# Side-chain replacements in a nanobody against an Ekhidna sigma factor

The surface covered by the nanobody (VHH) was a mostly helical face of an ECF-subfamily RNA polymerase sigma-70 factor from Ekhidna, where nonpolar side chains lay among charged ones. All structures and outcomes described here were computed from models of the binding interface, and none was measured.

Target sequence: MSHNLYHKEILPASDGMYRYALSIVREPETAKDIVQDCLTKIWSIRKDLDKVEKVNAWAFRIVRNRCIEILRRNRYADLDEKVVNMRHSDPVEEQAITNDFMSLMRKVLKELPVKQQEVFHLREVEDMSYQDIAETCGLTESDVKVNIHRARKKVKEAMQKIDAYGIAN

Starting binder sequence: EVQLVESGGGLVQAGGSLRLSCAASGFFFGMNIMGWYRQAPGKQRVVVASITPVGSTNYANSVKGRFTISRDNAKNTVYLQMNSLKPEDTAVYYCARENPFFPPRIISWGQGTQVTVSS

Structure prediction before any mutation:
């Protein structure tokens, strides 16, 4: 029964792990490789998953840590080699037809401080609780709440500007 | 803790009207696509209507011209005005929250409210 926790908790979260990795490294192939490595690692310890207190937050933290490690390697590679470019301003948008509203919202989100981008993604895209976001990001619940509030305020202000300029309602 | 709470269902005669409400909490309502879905007994849950953050609407062909979806971002509420109801509109109606970011997906469902249209 404890080995079933991988199929009940980890496998269903894999799409969210990918979206989160993609939001950090902004390169689809790298994000896919990170998630596959993380899933393989978690599978190897699947018999101990019932000992993990917050399995979902724990899995996302593994993804986060791997993403940070990869970004640090790329910075050192940039010092020794040519600069690694992001192919797109928002690779997630390229995979489907979106309207002008969504393109503008992604631009607004990219202007947020990195901490606010992360907590906003985990709250609004992945539907994680404030407590689980705190565990994933190594923040206090108070920090999570403040940064989510600030991010929501900036997005709301941008939506008001969209309405005022007649781009959308 | 996300909540979607439907209300306004019930029994109504054919040709009648009902207004469904869905009160939402625990997420940034104003940025989500909101929708109404329905599930008749033994059938798959299907879209009835959806409304984007900026007010653009989409309707299933079977309800177009009879149903109207609307939202009130100040009250975190989405509505479905159902007019000229037919027996085939009988179903459990679900409020749904859909992620506006790619890839689009339904994040949350309400518990549903029964609508029964008698002939």
């Amino acid at each position: 029964m404890s080995h079933n926790l991988y199929h009940k908790e980890i496998l269903p979260a894999s799409d969210g792990m990918y979206r989160y990795a993609l939001s950090i490294v902004r390169e689809p192939e790298t994000a896919k490789d990170i998630v596959q490595d993380c899933l393989t690692k978690i599978w190897s310890i699947r018999k101990d998953l019932d000992k993990v207190e917050k399995v979902n937050a724990w899995a996302f933290r593994i993804v986060r840590n791997r993403c940070i490690e990869i970004l640090r390697r790329n910075r050192y590679a940039d010092l020794d080699e040519k600069v690694v470019n992001m192919r797109h301003s928002d690779p997630v948008e390229e995979q489907a037809i979106t309207n002008d509203f969504m393109s503008l919202m992604r631009k607004v989100l990219k202007e947020l401080p990195v901490k606010q981008q992360e907590v906003f993604h985990l709250r609004e895209v992945e539907d994680m609780s404030y407590q689980d976001i705190a565990e994933t990001c190594g923040l206090t619940e108070s920090d999570v709440k403040v940064n989510i509030h600030r991010a929501r305020k900036k997005v709301k202000e941008a939506m008001q500007k969209i309405d005022a300029y007649g781009i959308a309602n | 803790e996300v909540q979607l709470v439907e209300s306004g269902g019930g029994l109504v005669q054919a040709g009648g009207s009902l207004r469904l409400s869905c009160a939402a909490s625990g997420f940034f309502f104003g940025m989500n696509i909101m929708g109404w879905y329905r599930q008749a007994p033994g059938k798959q849950r299907v879209v009835v209507a959806s409304i984007t953050p900026v007010g653009s609407t989409n309707y299933a062909n079977s309800v177009k011209g009879r149903f109207t979806i609307s939202r009130d971002n100040a009250k975190n509420t989405v509505y479905l005005q159902m007019n000229s109801l037919k027996p085939e509109d009988t179903a459990v109606y679900y409020c749904a929250r859909e992620n506006p970011f790619f890839p689009p997906r339904i994040i949350s469902w309400g518990q549903g409210t029964q609508v029964t249209v008698s002939s």

Residues were numbered sequentially along each chain, without an antibody numbering scheme. Each trial altered the working design, meaning the best binder so far, and was compared with it. Replacements were carried forward only where stated.

Trial 1. Binder Ile106, a CDR3 residue with no consistent target contact, was changed to Lys. Predicted affinity increased greatly over the starting design, and Lys106 was carried forward. In a shifted pose, the lysine formed a salt bridge with target Asp127 and a hydrogen bond to the backbone of Glu126, while lying against the like-charged Arg19. Reaching these polar partners probably outweighed the repulsion, although contacts also changed elsewhere.

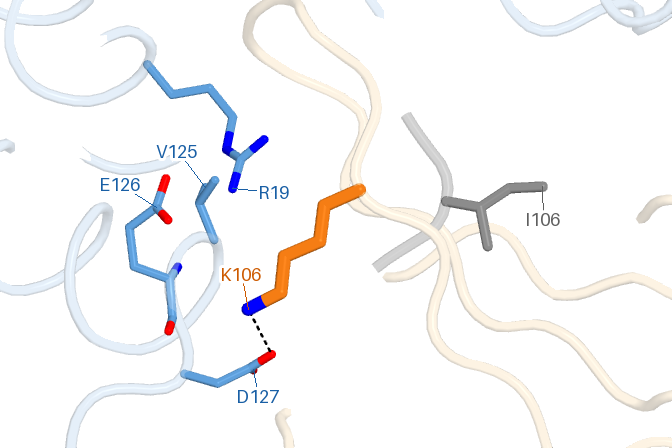
Ile106 to Lys near target Arg19, Glu126 and Asp127, with the old binder laid onto the new pose (old side chain gray, new orange, target residues blue). Here and below, any dashes link polar atoms that lie close in one sampled model; the text follows the consensus of the predictions, so the two can differ.

Trial 2. In CDR1, Phe28 to Tyr altered a residue that rested on target Phe120, Glu124 and Arg152. Computed affinity held steady. Tyrosine preserved a backbone hydrogen bond to target Glu124 and packed against Val155, suggesting that the site accommodated the added hydroxyl without profiting from it.

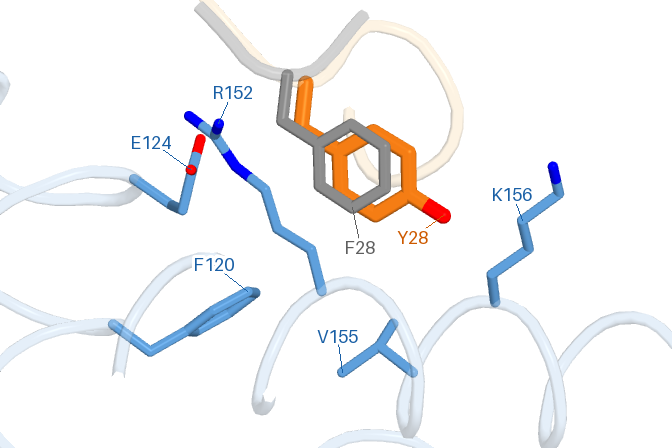
Phe28 to Tyr, with target Phe120, Glu124, Arg152 and Val155.

Trial 3. Gly30 to Asn was combined with Pro104 to Val. The glycine grazed target Met159, while the proline lay against target Asp15 and Tyr18 and made a backbone hydrogen bond to Arg19. The variant's modelled grip was far looser than before. Asn30 remained peripheral, and Val104 only brushed target Arg19 as the pose moved. Losing the proline's packing and rigidity was a plausible cause, but neither replacement was tested alone.

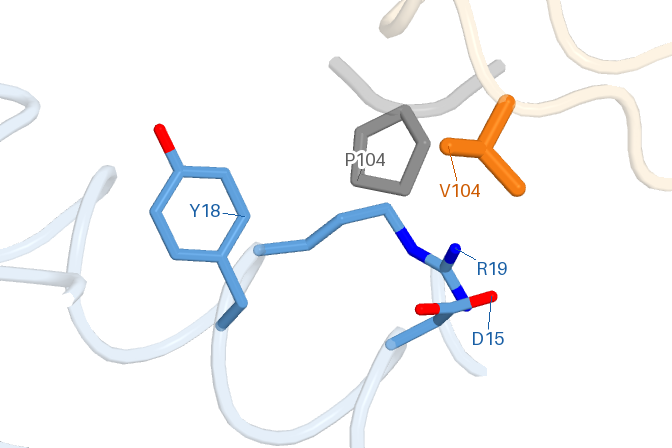
Pro104 to Val, with target Asp15, Tyr18 and Arg19.

Trial 4. Arg105 to Ser and Ser108 to Arg changed CDR3 residues in marginal contact with target Arg19 and Asp127, respectively. This binder was predicted to grip the target much worse. Ser105 stayed marginal and Arg108 formed a salt bridge with target Asp127, but binder Met31 lost target Val155 and binder Pro104 lost target Tyr18. The new charge pair apparently could not offset the lost packing.

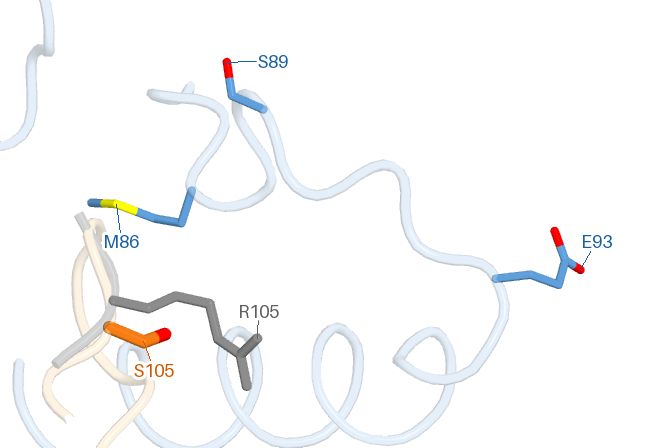
Arg105 to Ser, with target Met86, Ser89 and Glu93.

Trial 5. Pro53 to Ala, in CDR2, accompanied Arg105 to His. The proline touched target Phe101 and Met159, and the arginine skimmed target Arg19. The computed verdict was reduced binding. In an altered pose, Ala53 retained only target Phe101, His105 had no lasting contact, and binder Lys106 no longer rested on target Arg19. Either replacement could have been responsible.

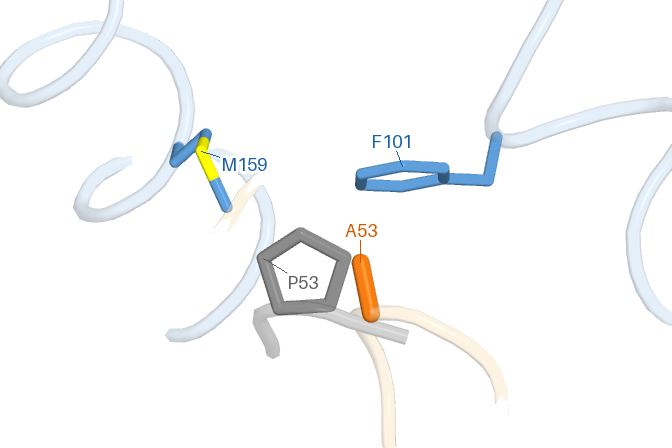
Pro53 to Ala, with target Phe101 and Met159.

Trial 6. Phe102 to Gln removed a CDR3 ring that contacted target Arg19, Leu22, Ser23, Arg26, Arg106 and His121. Predicted binding stayed put. The binder resettled, with Gln102 hydrogen-bonded to the backbone of target Val125. Packing was lost at target Val155 and Met159 but gained at target Phe101 and Met102, so the rearrangement may have compensated for the missing ring.

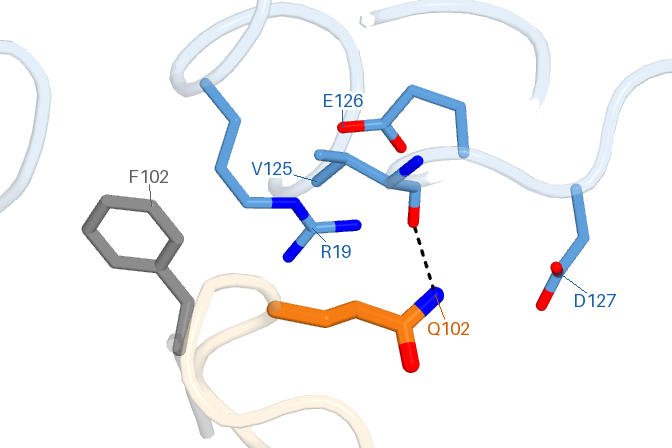
Phe102 to Gln near target Arg19, Val125 and Glu126, with the old binder laid onto the new pose.

Trial 7. Asn58 to Gly was paired with Lys106 to Leu. The asparagine lay against target Ile97, and the lysine engaged target Arg19, Glu126 and Asp127. Relative to the working design, modelled affinity decreased sharply. Both new residues made only glancing contacts. Leucine cannot supply lysine's polar bonds, a likely cost given trial 1, although Gly58 may have contributed.

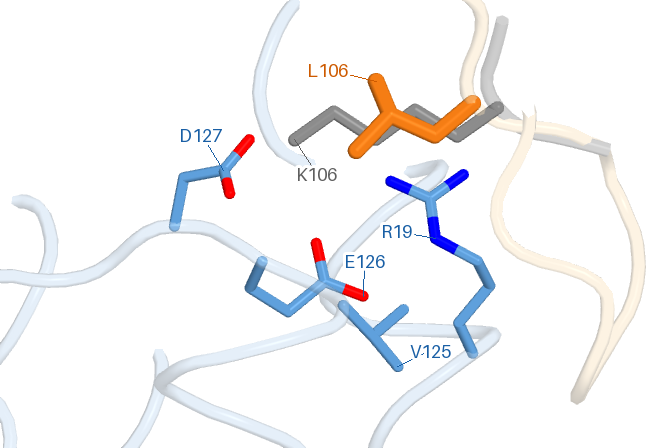
Lys106 to Leu, with target Arg19, Val125, Glu126 and Asp127.

Trial 8. Ile33 to Asp and Arg105 to Glu were made together. The isoleucine, in CDR1, sat against target Thr98 and Phe101, while the arginine scarcely reached target Arg19. Expected affinity went down steeply. The complex could not be modelled reliably, leaving the new contacts unknown. Placing a carboxylate against an aromatic patch may have been costly, but this remained conjecture.

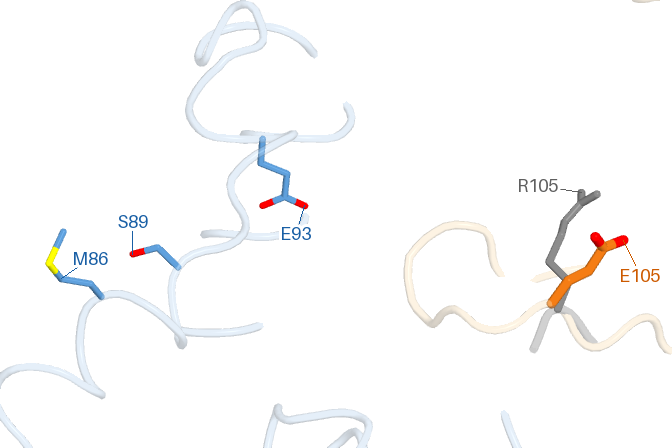
Arg105 to Glu, with target Met86, Ser89 and Glu93.

Trial 9. Phe102 to Trp enlarged the ring lying on target Arg19, Leu22, Ser23, Arg26, Arg106 and His121. The predicted grip was no tighter or looser than before. Tryptophan met the same residues, suggesting that there was room for extra bulk but little to gain from it.

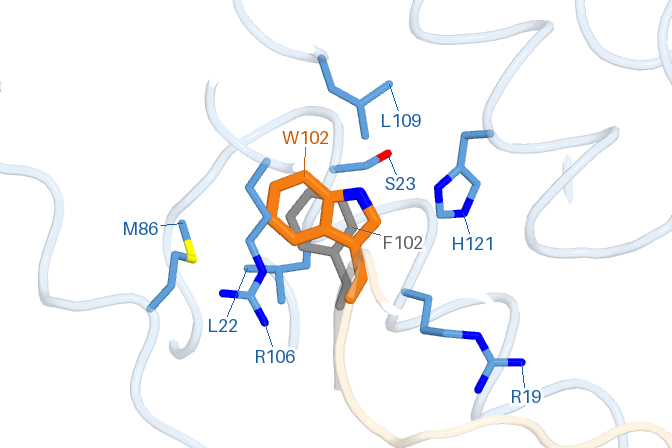
Phe102 to Trp, with target Arg19, Leu22, Ser23, Arg106 and His121.

Trial 10. Binder Phe101, which nestled against target Met105, Leu109, Phe120 and Val125, was changed to Leu. In the model this binder gripped the target better, and Leu101 joined the working design. Leucine gave up target Phe120 but kept the other partners and a backbone hydrogen bond to target Arg106. The pose shifted, bringing binder Phe28 onto target Met159 and binder Val54 onto target Phe101 while some other contacts lapsed. The smaller nonpolar side chain may have allowed better overall seating.

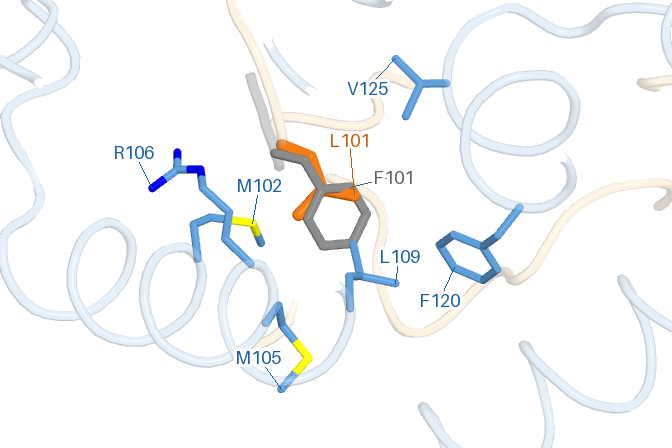
Binder Phe101 to Leu, with target Met105, Arg106, Leu109, Phe120 and Val125.

Trial 11. Phe28 to Met was combined with Arg105 to Asn. The phenylalanine by then lay on target Val155, Lys156 and Met159, and the arginine grazed target Arg19 and Glu93. The predicted verdict was improved binding, and both replacements were carried forward. Met28 contacted target Phe120, Glu124, Arg152, Val155 and Lys156 and kept the backbone bond to Glu124, whereas Asn105 stayed peripheral. Target Asp127 gained a backbone hydrogen bond with binder Val2 but lost its salt bridges to binder Arg97 and Lys106. Flexible methionine may have fitted the site better than a rigid ring, though its contribution was not isolated.

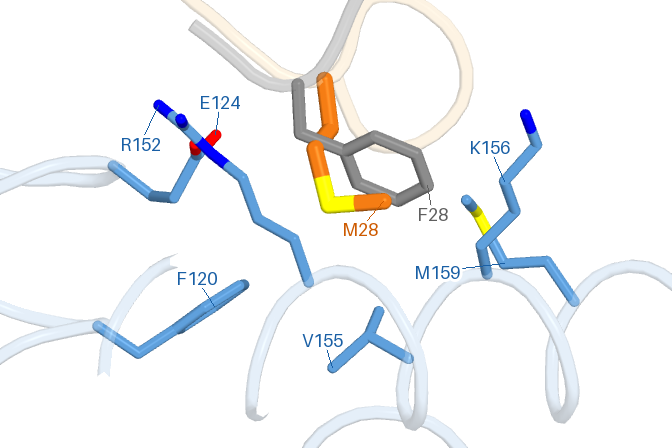
Phe28 to Met, with target Phe120, Glu124, Arg152, Val155 and Lys156.

Trial 12. Pro103 to Tyr replaced a CDR3 residue resting on target Leu22. Computed binding went down markedly. Tyrosine only skimmed target Tyr18 and Arg19, and binder Phe102 lost target Arg26. Despite polar bonds gained elsewhere, the larger ring apparently could not substitute for proline's compact fit and backbone restraint.

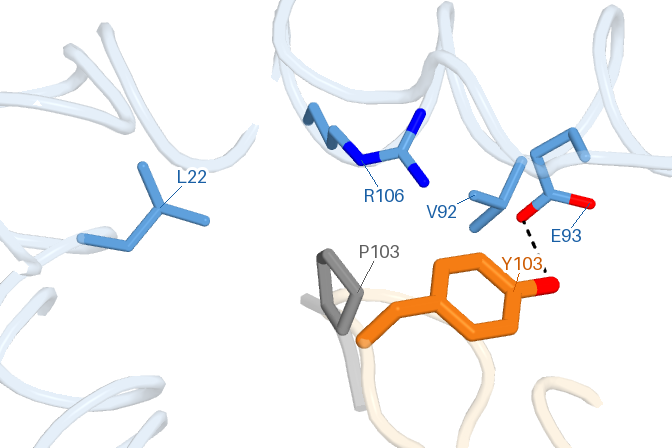
Pro103 to Tyr, with target Leu22, Val92, Glu93 and Arg106.

Trial 13. Phe27 to His altered a CDR1 residue that hardly touched target Glu124. Predicted affinity decreased greatly. Histidine packed against target Arg152 and hydrogen-bonded to it, but binder Met28 lost its backbone bond to target Glu124, and binder Val2 left target Asp127. The phenylalanine may therefore have served mainly to position nearby binder residues.

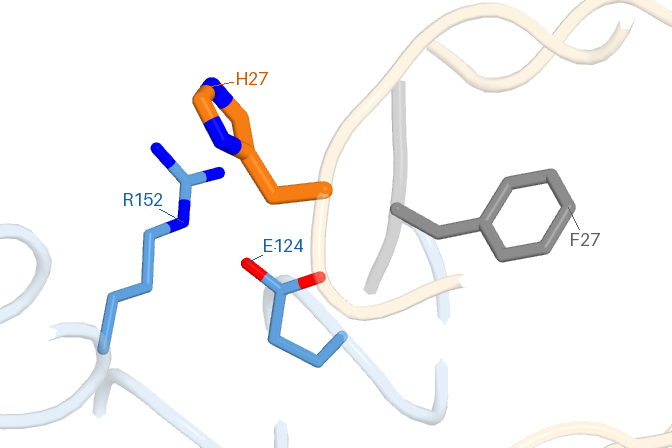
Phe27 to His, with target Glu124 and Arg152.

Trial 14. Gly26 to Leu added a side chain where CDR1 just reached target Arg152. Modelled affinity held steady. Leucine made the same faint contact, probably because this position lay too far toward the rim for added bulk to matter.

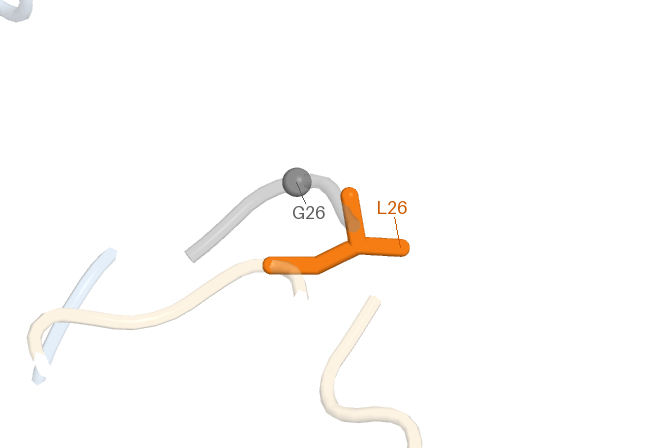
Gly26 to Leu, with no target residue near enough to be drawn.

Trial 15. Pro100 to Asp and Pro104 to Arg replaced prolines that rested on the target, the former on Met102 and the latter on Asp15 and Tyr18. The variant's expected grip was much looser. Arg104 preserved its predecessor's contacts and added a salt bridge to target Asp15. Asp100 kept a backbone bond to target Arg106 but lost Met102, and binder Leu101 left target Val125. Reduced nonpolar packing or a more flexible loop could explain the result, with neither replacement singled out.

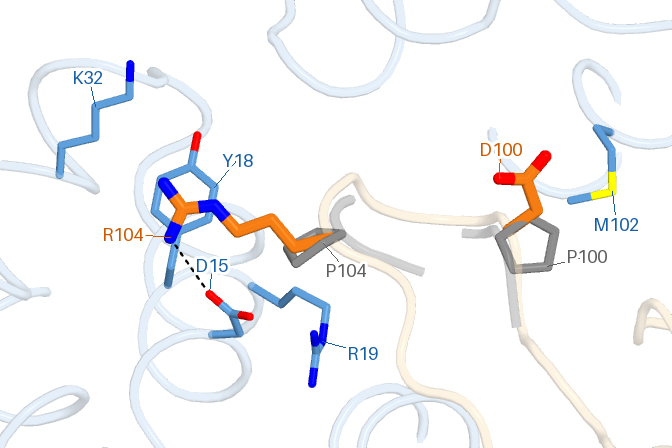
Pro104 to Arg and Pro100 to Asp, with target Asp15, Tyr18, Arg19 and Met102.

Trial 16. Asn99 to Ser shortened a CDR3 side chain lying against target Val125. The binder was computed to grip the target about the same. Serine only brushed that valine, implying that the original contact contributed little.

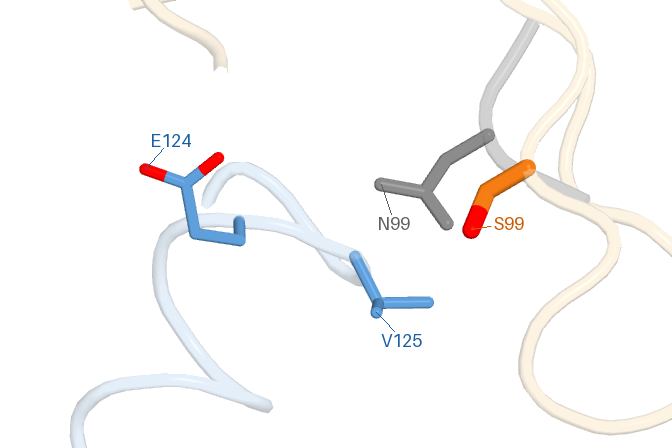
Asn99 to Ser, with target Glu124 and Val125.

Trial 17. Asn99 to Gln accompanied Phe102 to Tyr. The asparagine touched target Val125, and the phenylalanine touched target Arg19, Leu22, Ser23, Arg26 and His121. The modelled verdict was unchanged binding. Gln99 still reached target Val125, and Tyr102 kept all of the ring's partners except Arg26. Both conservative replacements appeared to be tolerated.

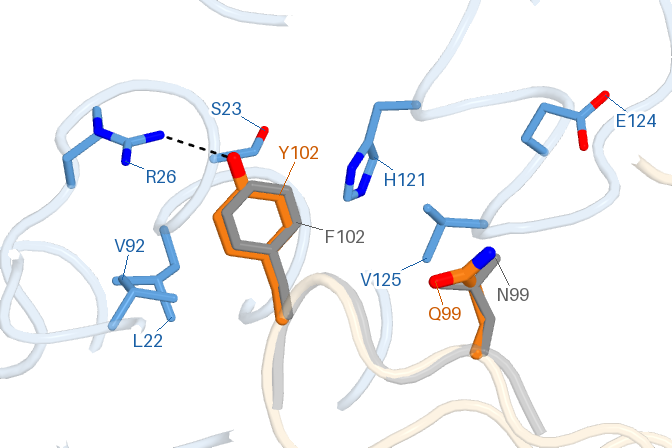
Phe102 to Tyr and Asn99 to Gln, with target Leu22, Ser23, Arg26, His121 and Val125.

Trial 18. Pro103 to Ser removed the ring that sat on target Leu22. Predicted binding went down. Serine made only light contact with target Tyr18, Arg19 and Leu22, although binder Arg97 and Lys106 regained salt bridges to target Asp127. Together with trial 12, this suggested that proline's shape and rigidity mattered more than side-chain size alone.

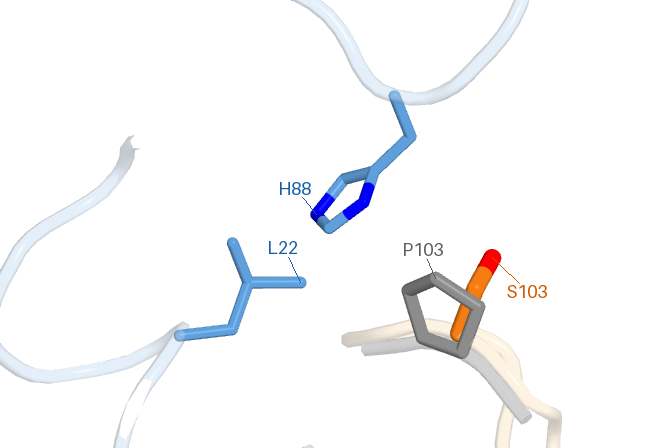
Pro103 to Ser, with target Leu22 and His88.

The best design overall was that of trial 11, carrying Phe28 to Met, Phe101 to Leu, Arg105 to Asn and Ile106 to Lys. It was predicted to bind far better than the starting design, and its interface was modelled with confidence.

Final binder sequence: EVQLVESGGGLVQAGGSLRLSCAASGFMFGMNIMGWYRQAPGKQRVVVASITPVGSTNYANSVKGRFTISRDNAKNTVYLQMNSLKPEDTAVYYCARENPLFPPNKISWGQGTQVTVSS

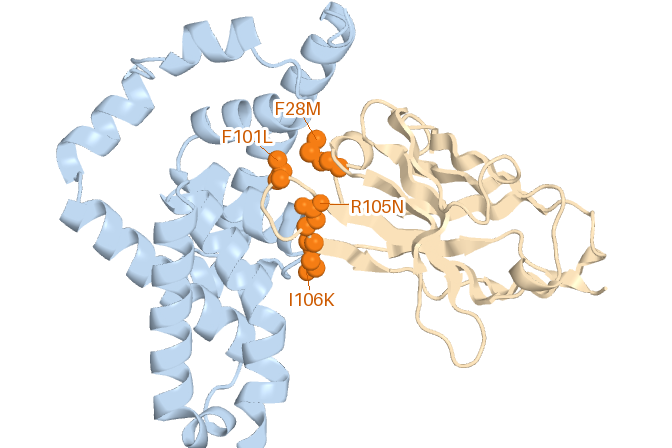
The whole final complex, with the target pale blue, the binder pale orange and the side chains that differ from the start as orange spheres.

Against this target, the predictions favored well-fitted nonpolar side chains supported by backbone hydrogen bonds. In CDR3, they preferred leucine to phenylalanine at binder position 101, against target Met102, Leu109 and Val125. They also favored proline at binder position 103, on target Leu22, and lysine at binder position 106, reaching the backbone of target Glu126. In CDR1, they favored Phe27 over histidine, and Met28, tested only together with Asn105, beside target Phe120 and Val155. Binder Met31 extended the nonpolar contact to target Met105 and Met159, and binder Pro53 and Val54 covered target Phe101. Binder positions 26, 99 and 102 tolerated the alternatives tried without predicted gain.

The predictions disfavored every variant that removed binder Pro53, Pro100, Pro103 or Pro104, although only Pro103 was tested alone. They also disfavored the pair of acidic residues at binder positions 33 and 105. Added salt bridges or hydrogen bonds were not sufficient for a predicted gain, and several variants that acquired them while disturbing existing packing ranked well below the working design.